# Nanobody design against an actinomycete deacetylase

The site on 1D-myo-inositol 2-acetamido-2-deoxy-alpha-D-glucopyranoside deacetylase, from Actinomycetes, posed a problem of mixed chemistry. Prolines, leucines and alanines lay among acidic side chains and an arginine, so a binder had to cover nonpolar surface without leaving buried charges unpaired.

Target sequence: MAQANESAATHPIDTEGTAEATWRAWDGLERAAPLDVSGISSAVVVAPHPDDEVLGVGGALALLAQQGARLRIVAVTDGEGSHPNSPTLSPPLLAERRRDERAQALRRLGAESAEVVRLGVGDGDSTRARDELTERLSGLCSAFDVCAAPWPGDLHPDHEAAGAAALAAVANGTRPLLYPVWMWHWARPDHPDVPWPAARRLELPPWAQRRKAAALDCFTTQTAPLSTDPADAAVLKPEMLAHFSRDCEVVFG

Starting nanobody (VHH): QVQLQESGGGLVQAGGSLRLSCAASGRTNIIFTMGWFRQAPGTEREFVAAILLVVDYAYYADSVKGRFTISIDKAKNTVYLQMNSLKPEDTAVYYCAASGGHLRYRDADYWGQGTQVTVSS

The predicted pose of the binder on its target:
Amino acid sequence: MAQANESAATHPIDTEGTAEATWRAWDGLERAAPLDVSGISSAVVVAPHPDDEVLGVGGALALLAQQGARLRIVAVTDGEGSHPNSPTLSPPLLAERRRDERAQALRRLGAESAEVVRLGVGDGDSTRARDELTERLSGLCSAFDVCAAPWPGDLHPDHEAAGAAALAAVANGTRPLLYPVWMWHWARPDHPDVPWPAARRLELPPWAQRRKAAALDCFTTQTAPLSTDPADAAVLKPEMLAHFSRDCEVVFG
Amino acid sequence: QVQLQESGGGLVQAGGSLRLSCAASGRTNIIFTMGWFRQAPGTEREFVAAILLVVDYAYYADSVKGRFTISIDKAKNTVYLQMNSLKPEDTAVYYCAASGGHLRYRDADYWGQGTQVTVSS
């Protein structure tokens, strides 16, 4: 007898997804309490893959860099598993390419002085490595005003594992901010499983919006096909990217 | 390495109320979500309710919304399910569940042993 949580259900990330126009027609984002970053002098961002830090909080990173905050990016994986059957790029070459894309993206944000610490966890292995991640993050996330990490309800396994580990690792003096990524794809306005009362909206001035867009353009391995082969299809389709071109960013926390 | 212990099940008449408890122990800092599933004989296990521990946010299956309330005592790592206006259809074994992520759309990482709730007409 099949379990109800396992039978017939299509994984929400694999669905067609919610159009950005649907999100923009919803006034719930405008009603979210504001996020004020002006008092933050240090922030660490936990990124499961190269691009997540820009998708989730790239605008915040631009603002924080402009105000001189001390920044650290903890890169959990190098994202080498995004095209597992690619005839074009092997996982080691893809990892190298994605590291270069992140470095360029950080320059576009004005955050080139951010310290990047690579953990070297295999792409897709973060669930198995959760205890080790928590231990390593404890040392890497201490003594910061803020720790931005993926929302553990995001439904992508690496995002959930990294987010849960970051929450377990942060000290009392560090404020966790939980950024959704895939939630914008699978959820809908007023989705009951999303903690909208905890949502915080960070307004982005036009210059920060432009820097975020320029940074996202650096991730060509994710935003464009590597070739015409189906295994080389873009991971971040235009419909998904549209969720990250708003005049704001939203975190829970 | 996380243990979940349910209590509070029993027999109750339709229209009555019951409160279930689930205490989490062990490495509880890795838990993001706690909640409840139930399974009646001859059916699949179904989601009932969950609470996100960090942001104190609860969500429910449609069949129980308005009748059941989930809450948390963070100091005791204990989640409660207050079940009001009980119906014979609520008769099931109720399982506490915990996860480092979302509960409705995937398996829980940890399960309790289950506690029987029986609602007589």

All structures and binding effects described here, however reasonable they seem, were predicted rather than measured. Residues were numbered sequentially along each chain, without an antibody scheme. Each mutant was made from and compared with the parent, the best design up to that point.

1. V55I, Y57W and D109S changed two binder loops. In CDR2, V55 had touched target P195 and A198, while Y57 lay along target P192–P195 and P197, hydrogen-bonding to the backbone of P192 and V194. In CDR3, D109 had paired with target R130. The combination was computed to be strongly unfavorable. No reliable binding pose emerged, and no single mutation could be blamed.

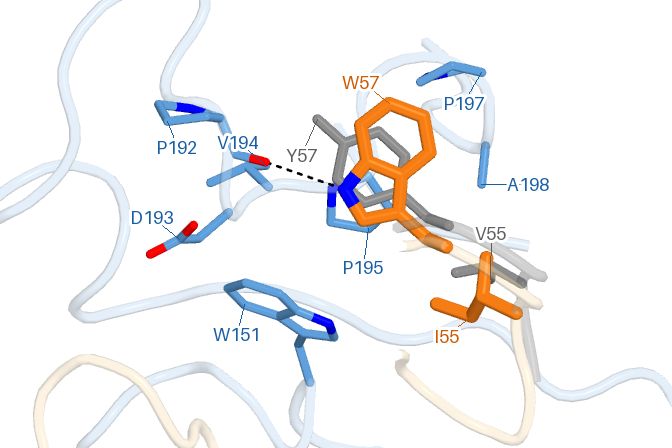
Y57W and V55I are shown near target P192, V194, P195 and A198, with old side chains gray, new ones orange and target residues blue. The close-ups each come from a single predicted structure, whose polar contacts are dashed; a bond that most other predictions lack is treated as absent in the text.

2. Y57R, Y105L and D107G replaced the backbone-binding tyrosine and two CDR3 residues. Y105 had touched target P12 and L155 and hydrogen-bonded to D193; binder D107 had no steady partner. These mutations were expected to hurt badly. The nanobody could not be placed with confidence, perhaps because two aromatic contacts went at once.

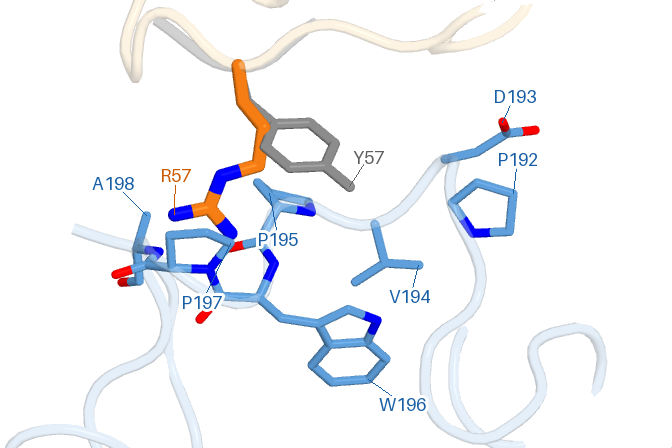
Y57R is overlaid on the parent's pose beside target P192–A198.

3. F32D, V55T and Y57R made the binding face more polar. F32, in CDR1, had rested against target W151, P152 and L167, and both CDR2 residues against target P195. The computed effect was very unfavorable, with no dependable pose. Losing nonpolar contact in several places together was a possible cause.

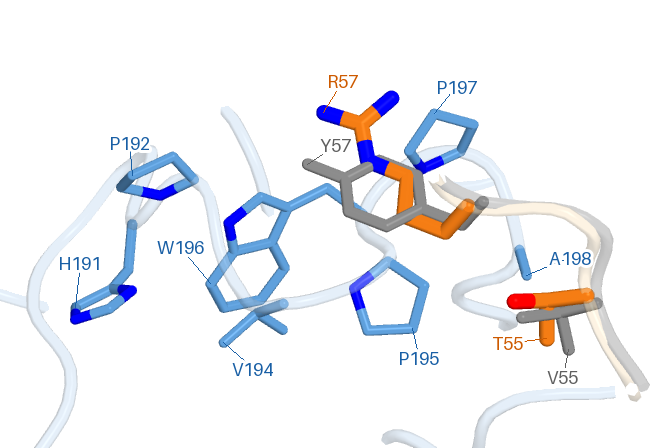
Y57R and V55T are superimposed on the parent's pose near target P192, P195 and A198.

4. V55F enlarged the valine beside target P195 and A198, and H102N shortened a CDR3 residue that had touched target G153, L155 and D193. The pair was expected to help greatly, and this mutant became the parent. F55 kept the valine's contacts and reached target L178 and F252, while N102 retained only L155. Binder Y59 gained target P192, although binder F32 lost target W151 and binder Y105 lost its bond to target D193. Fuller coverage of a hydrophobic patch probably outweighed those losses, but neither mutation was tested alone.

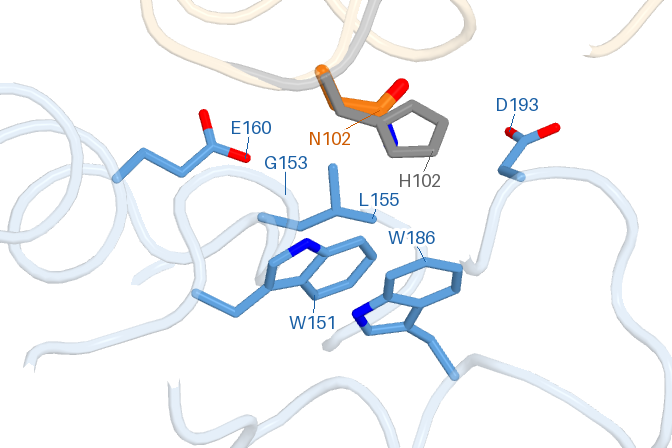
H102N is shown with target G153, L155 and D193.

5. Y59F removed the hydroxyl from a CDR2 ring touching target P192 and D193, and R104S removed a CDR3 salt bridge to D193. Together they were computed to be highly unfavorable. No trustworthy complex was obtained. The lost charge pair was a likely cause, though the hydroxyl may also have mattered.

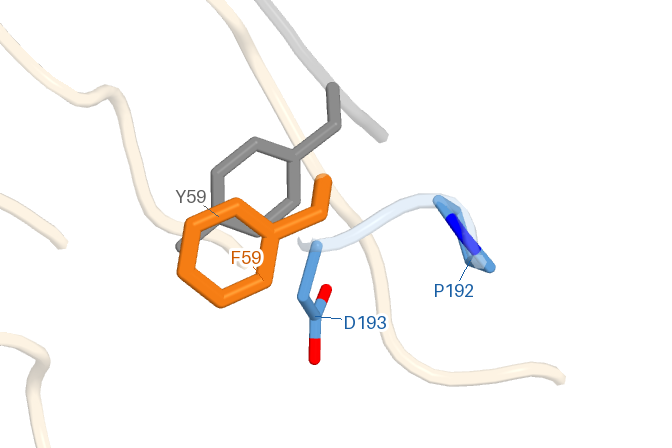
Y59F is shown beside target P192 and D193.

6. F32Y, Y57M and G101E altered the ring against target P152 and L167, the backbone-binding tyrosine, and a CDR3 glycine that grazed target P152 and E160. The set was expected to hurt severely and left the pose uncertain. Methionine could not reproduce the tyrosine's hydroxyl bonds, and the new glutamate may have repelled target E160.

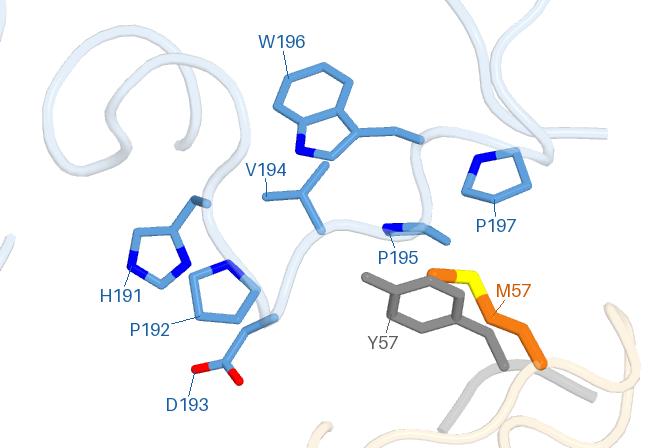
Y57M is shown along target H191–P197.

7. Y57V and R106L put aliphatic side chains in place of the tyrosine on target P192 and V194 and a CDR3 arginine paired with target E160. The result was computed to be much less favorable than the parent, with no credible pose. Suspicion again fell on the loss of Y57, although it never changed alone.

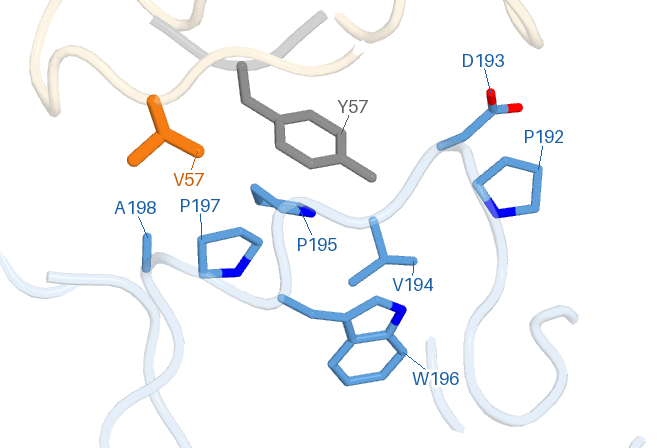
Y57V is shown with target P192, V194, P195 and P197.

8. G101F added a ring where glycine had skimmed target P152 and E160, and R106K changed the cation paired with E160. The mutations were expected to hurt considerably. F101 nevertheless reached target R130, E160 and A161, and K106 kept the salt bridge. Elsewhere, binder Y59 lost target P192 and binder N102 lost target L155, suggesting that the added bulk shifted the fit.

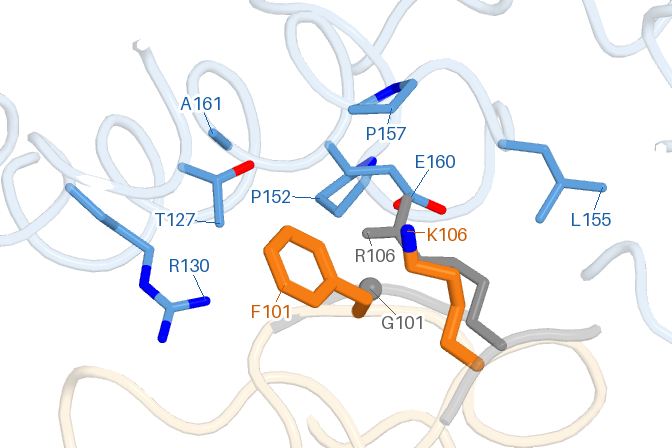
G101F and R106K are shown near target R130, E160 and A161.

9. F55Y, N102I and Y105K came next. F55 had lain among target L178, P195, A198 and F252, and N102 against target L155. Y105 had touched target P12 and L155 and hydrogen-bonded to H191. This mutant was computed to be strongly unfavorable and had no reliable pose. A hydroxyl in the hydrophobic patch may have been costly, as may either CDR3 mutation.

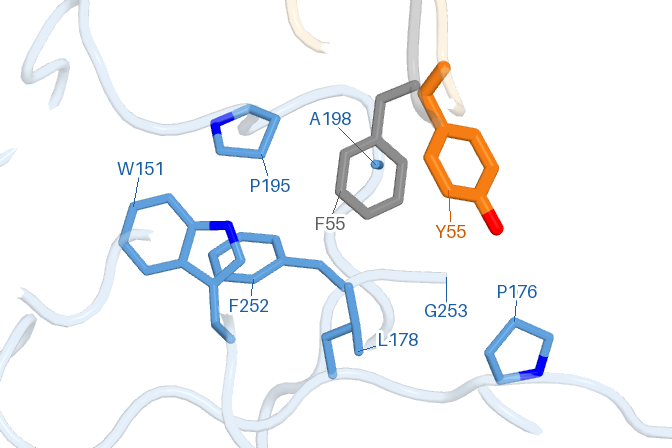
F55Y is overlaid on the parent's pose among target L178, P195, A198 and F252.

10. F55H put a polar ring into that same patch, while N102K replaced the asparagine beside target L155. Both together were expected to hurt a great deal. The binding mode was unresolved; plausibly, neither an imidazole nor a charge suited these nonpolar neighbors.

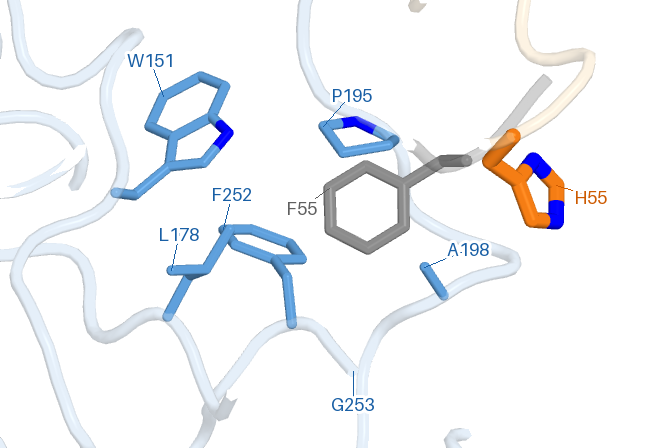
F55H is superimposed on the parent's pose near target L178, P195 and F252.

11. F32D, L52I and R106T spanned all three CDRs. F32 had touched target P152 and L167, L52 had touched target P195, and R106 had paired with target E160. The combination was computed to be favorable and was carried forward. D32 still met target L167, I52 kept P195, and T106 only brushed target N5, L155 and E160. Binder N102 gained a hydrogen bond to target D193, while binder Y59 lost target P192. The new bond may have contributed, but the contacts did not readily explain the gain.

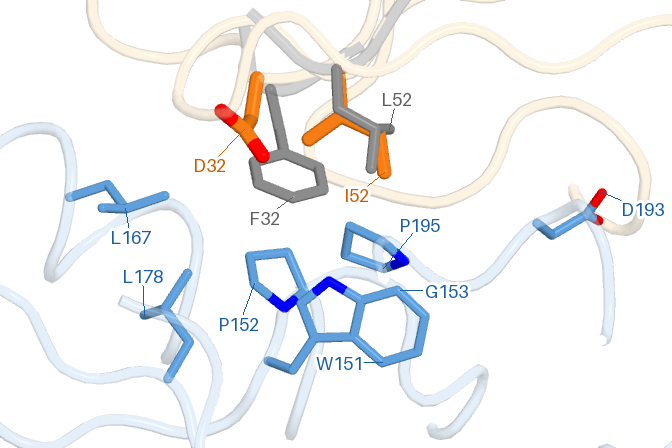
F32D and L52I are shown with target P152, L167 and P195.

12. D107H and D109Y removed two acids from CDR3. D107 had only skirted target Q3, A4 and N5, whereas D109 had formed a salt bridge with target R130 close to the like charge of E160. The mutations were expected to help, and both entered the parent. H107 found no steady partner, but Y109 lay against target R130 and E160 and hydrogen-bonded to the latter. Trading repulsion for a hydrogen bond probably repaid the lost salt bridge, though D107H could have contributed.

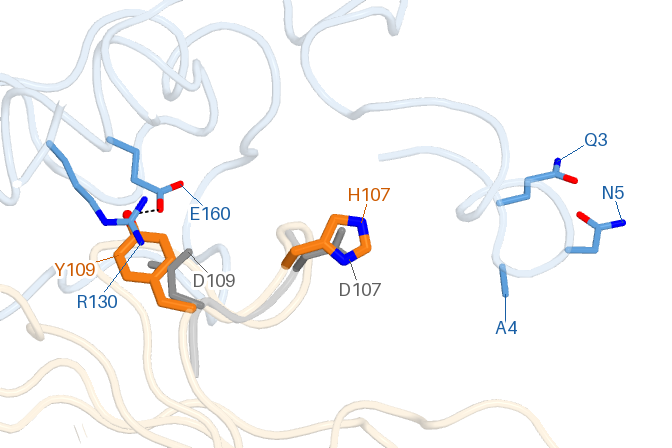
D109Y and D107H are shown with target R130, E160 and Q3–N5.

13. Y59K replaced the ring against target D193, and N102L replaced the amide that touched target L155 and bonded to D193. The computed outcome was markedly unfavorable, and no convincing pose was found. Leucine could not supply that side-chain bond, and a lysine near the acid apparently did not compensate.

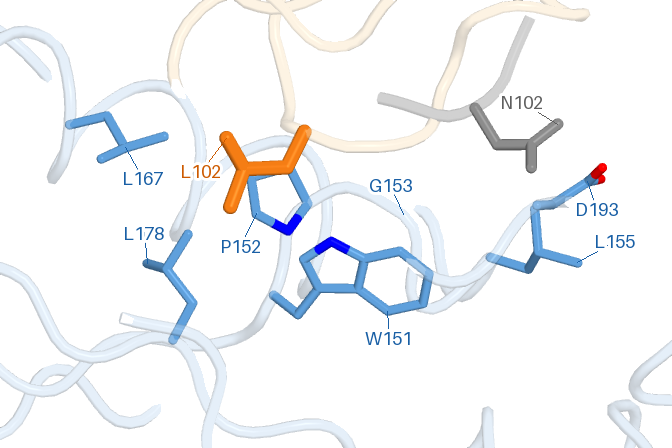
N102L is overlaid on the parent's pose near target G153, L155 and D193.

14. I30V, I52R and S99R trimmed one side chain and added two arginines. I30 had lightly touched target R130, D131, T134, A164 and A168; I52 had rested on target P195; and S99 had hydrogen-bonded to target E160. This mutant was expected to hurt binding greatly. No pose could be trusted, possibly because the long arginines crowded sites suited to smaller residues.

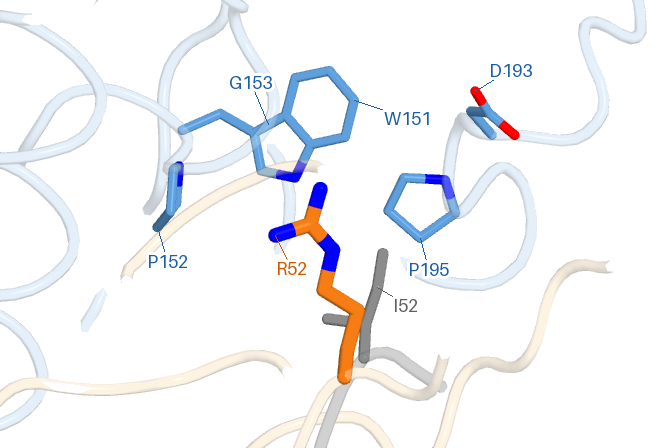
I52R is shown near target W151, D193 and P195.

The best design was mutant 12, which carried F32D, L52I, V55F, H102N, R106T, D107H and D109Y. It was computed to be far more favorable than the start, with a confidently predicted interface.

Final sequence: QVQLQESGGGLVQAGGSLRLSCAASGRTNIIDTMGWFRQAPGTEREFVAAIILVFDYAYYADSVKGRFTISIDKAKNTVYLQMNSLKPEDTAVYYCAASGGNLRYTHAYYWGQGTQVTVSS

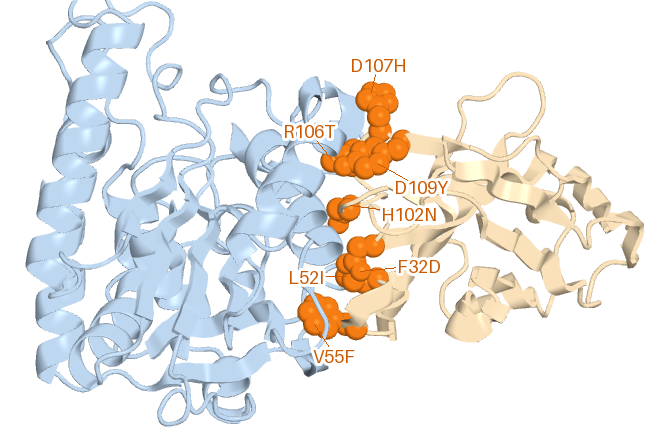
The final complex is shown with the target pale blue, the binder pale orange and the side chains that differ from the start as orange spheres.

The predictions favored a binder whose CDR2 covered the surface around target P195. That meant phenylalanine at 55 reaching target L178 and F252, an aliphatic residue at 52, and tyrosine at 57 bonding to the target backbone. Around target D193 and L155, they favored binder Y59, a small polar N102, a positive R104 and an aromatic Y105. Near target E160, they favored neutral hydrogen-bonding groups, binder S99 and Y109. The ring at binder position 32 and the salt bridges from 106 and 109 were dispensable in some combinations.

The predictions disfavored mutants that replaced binder Y57, Y59, R104 or Y105, made 55 more polar, enlarged G101, put arginine at 52 and 99, or made 102 aliphatic or positive. Every mutant carried several mutations, so these preferences remained inferences from combinations.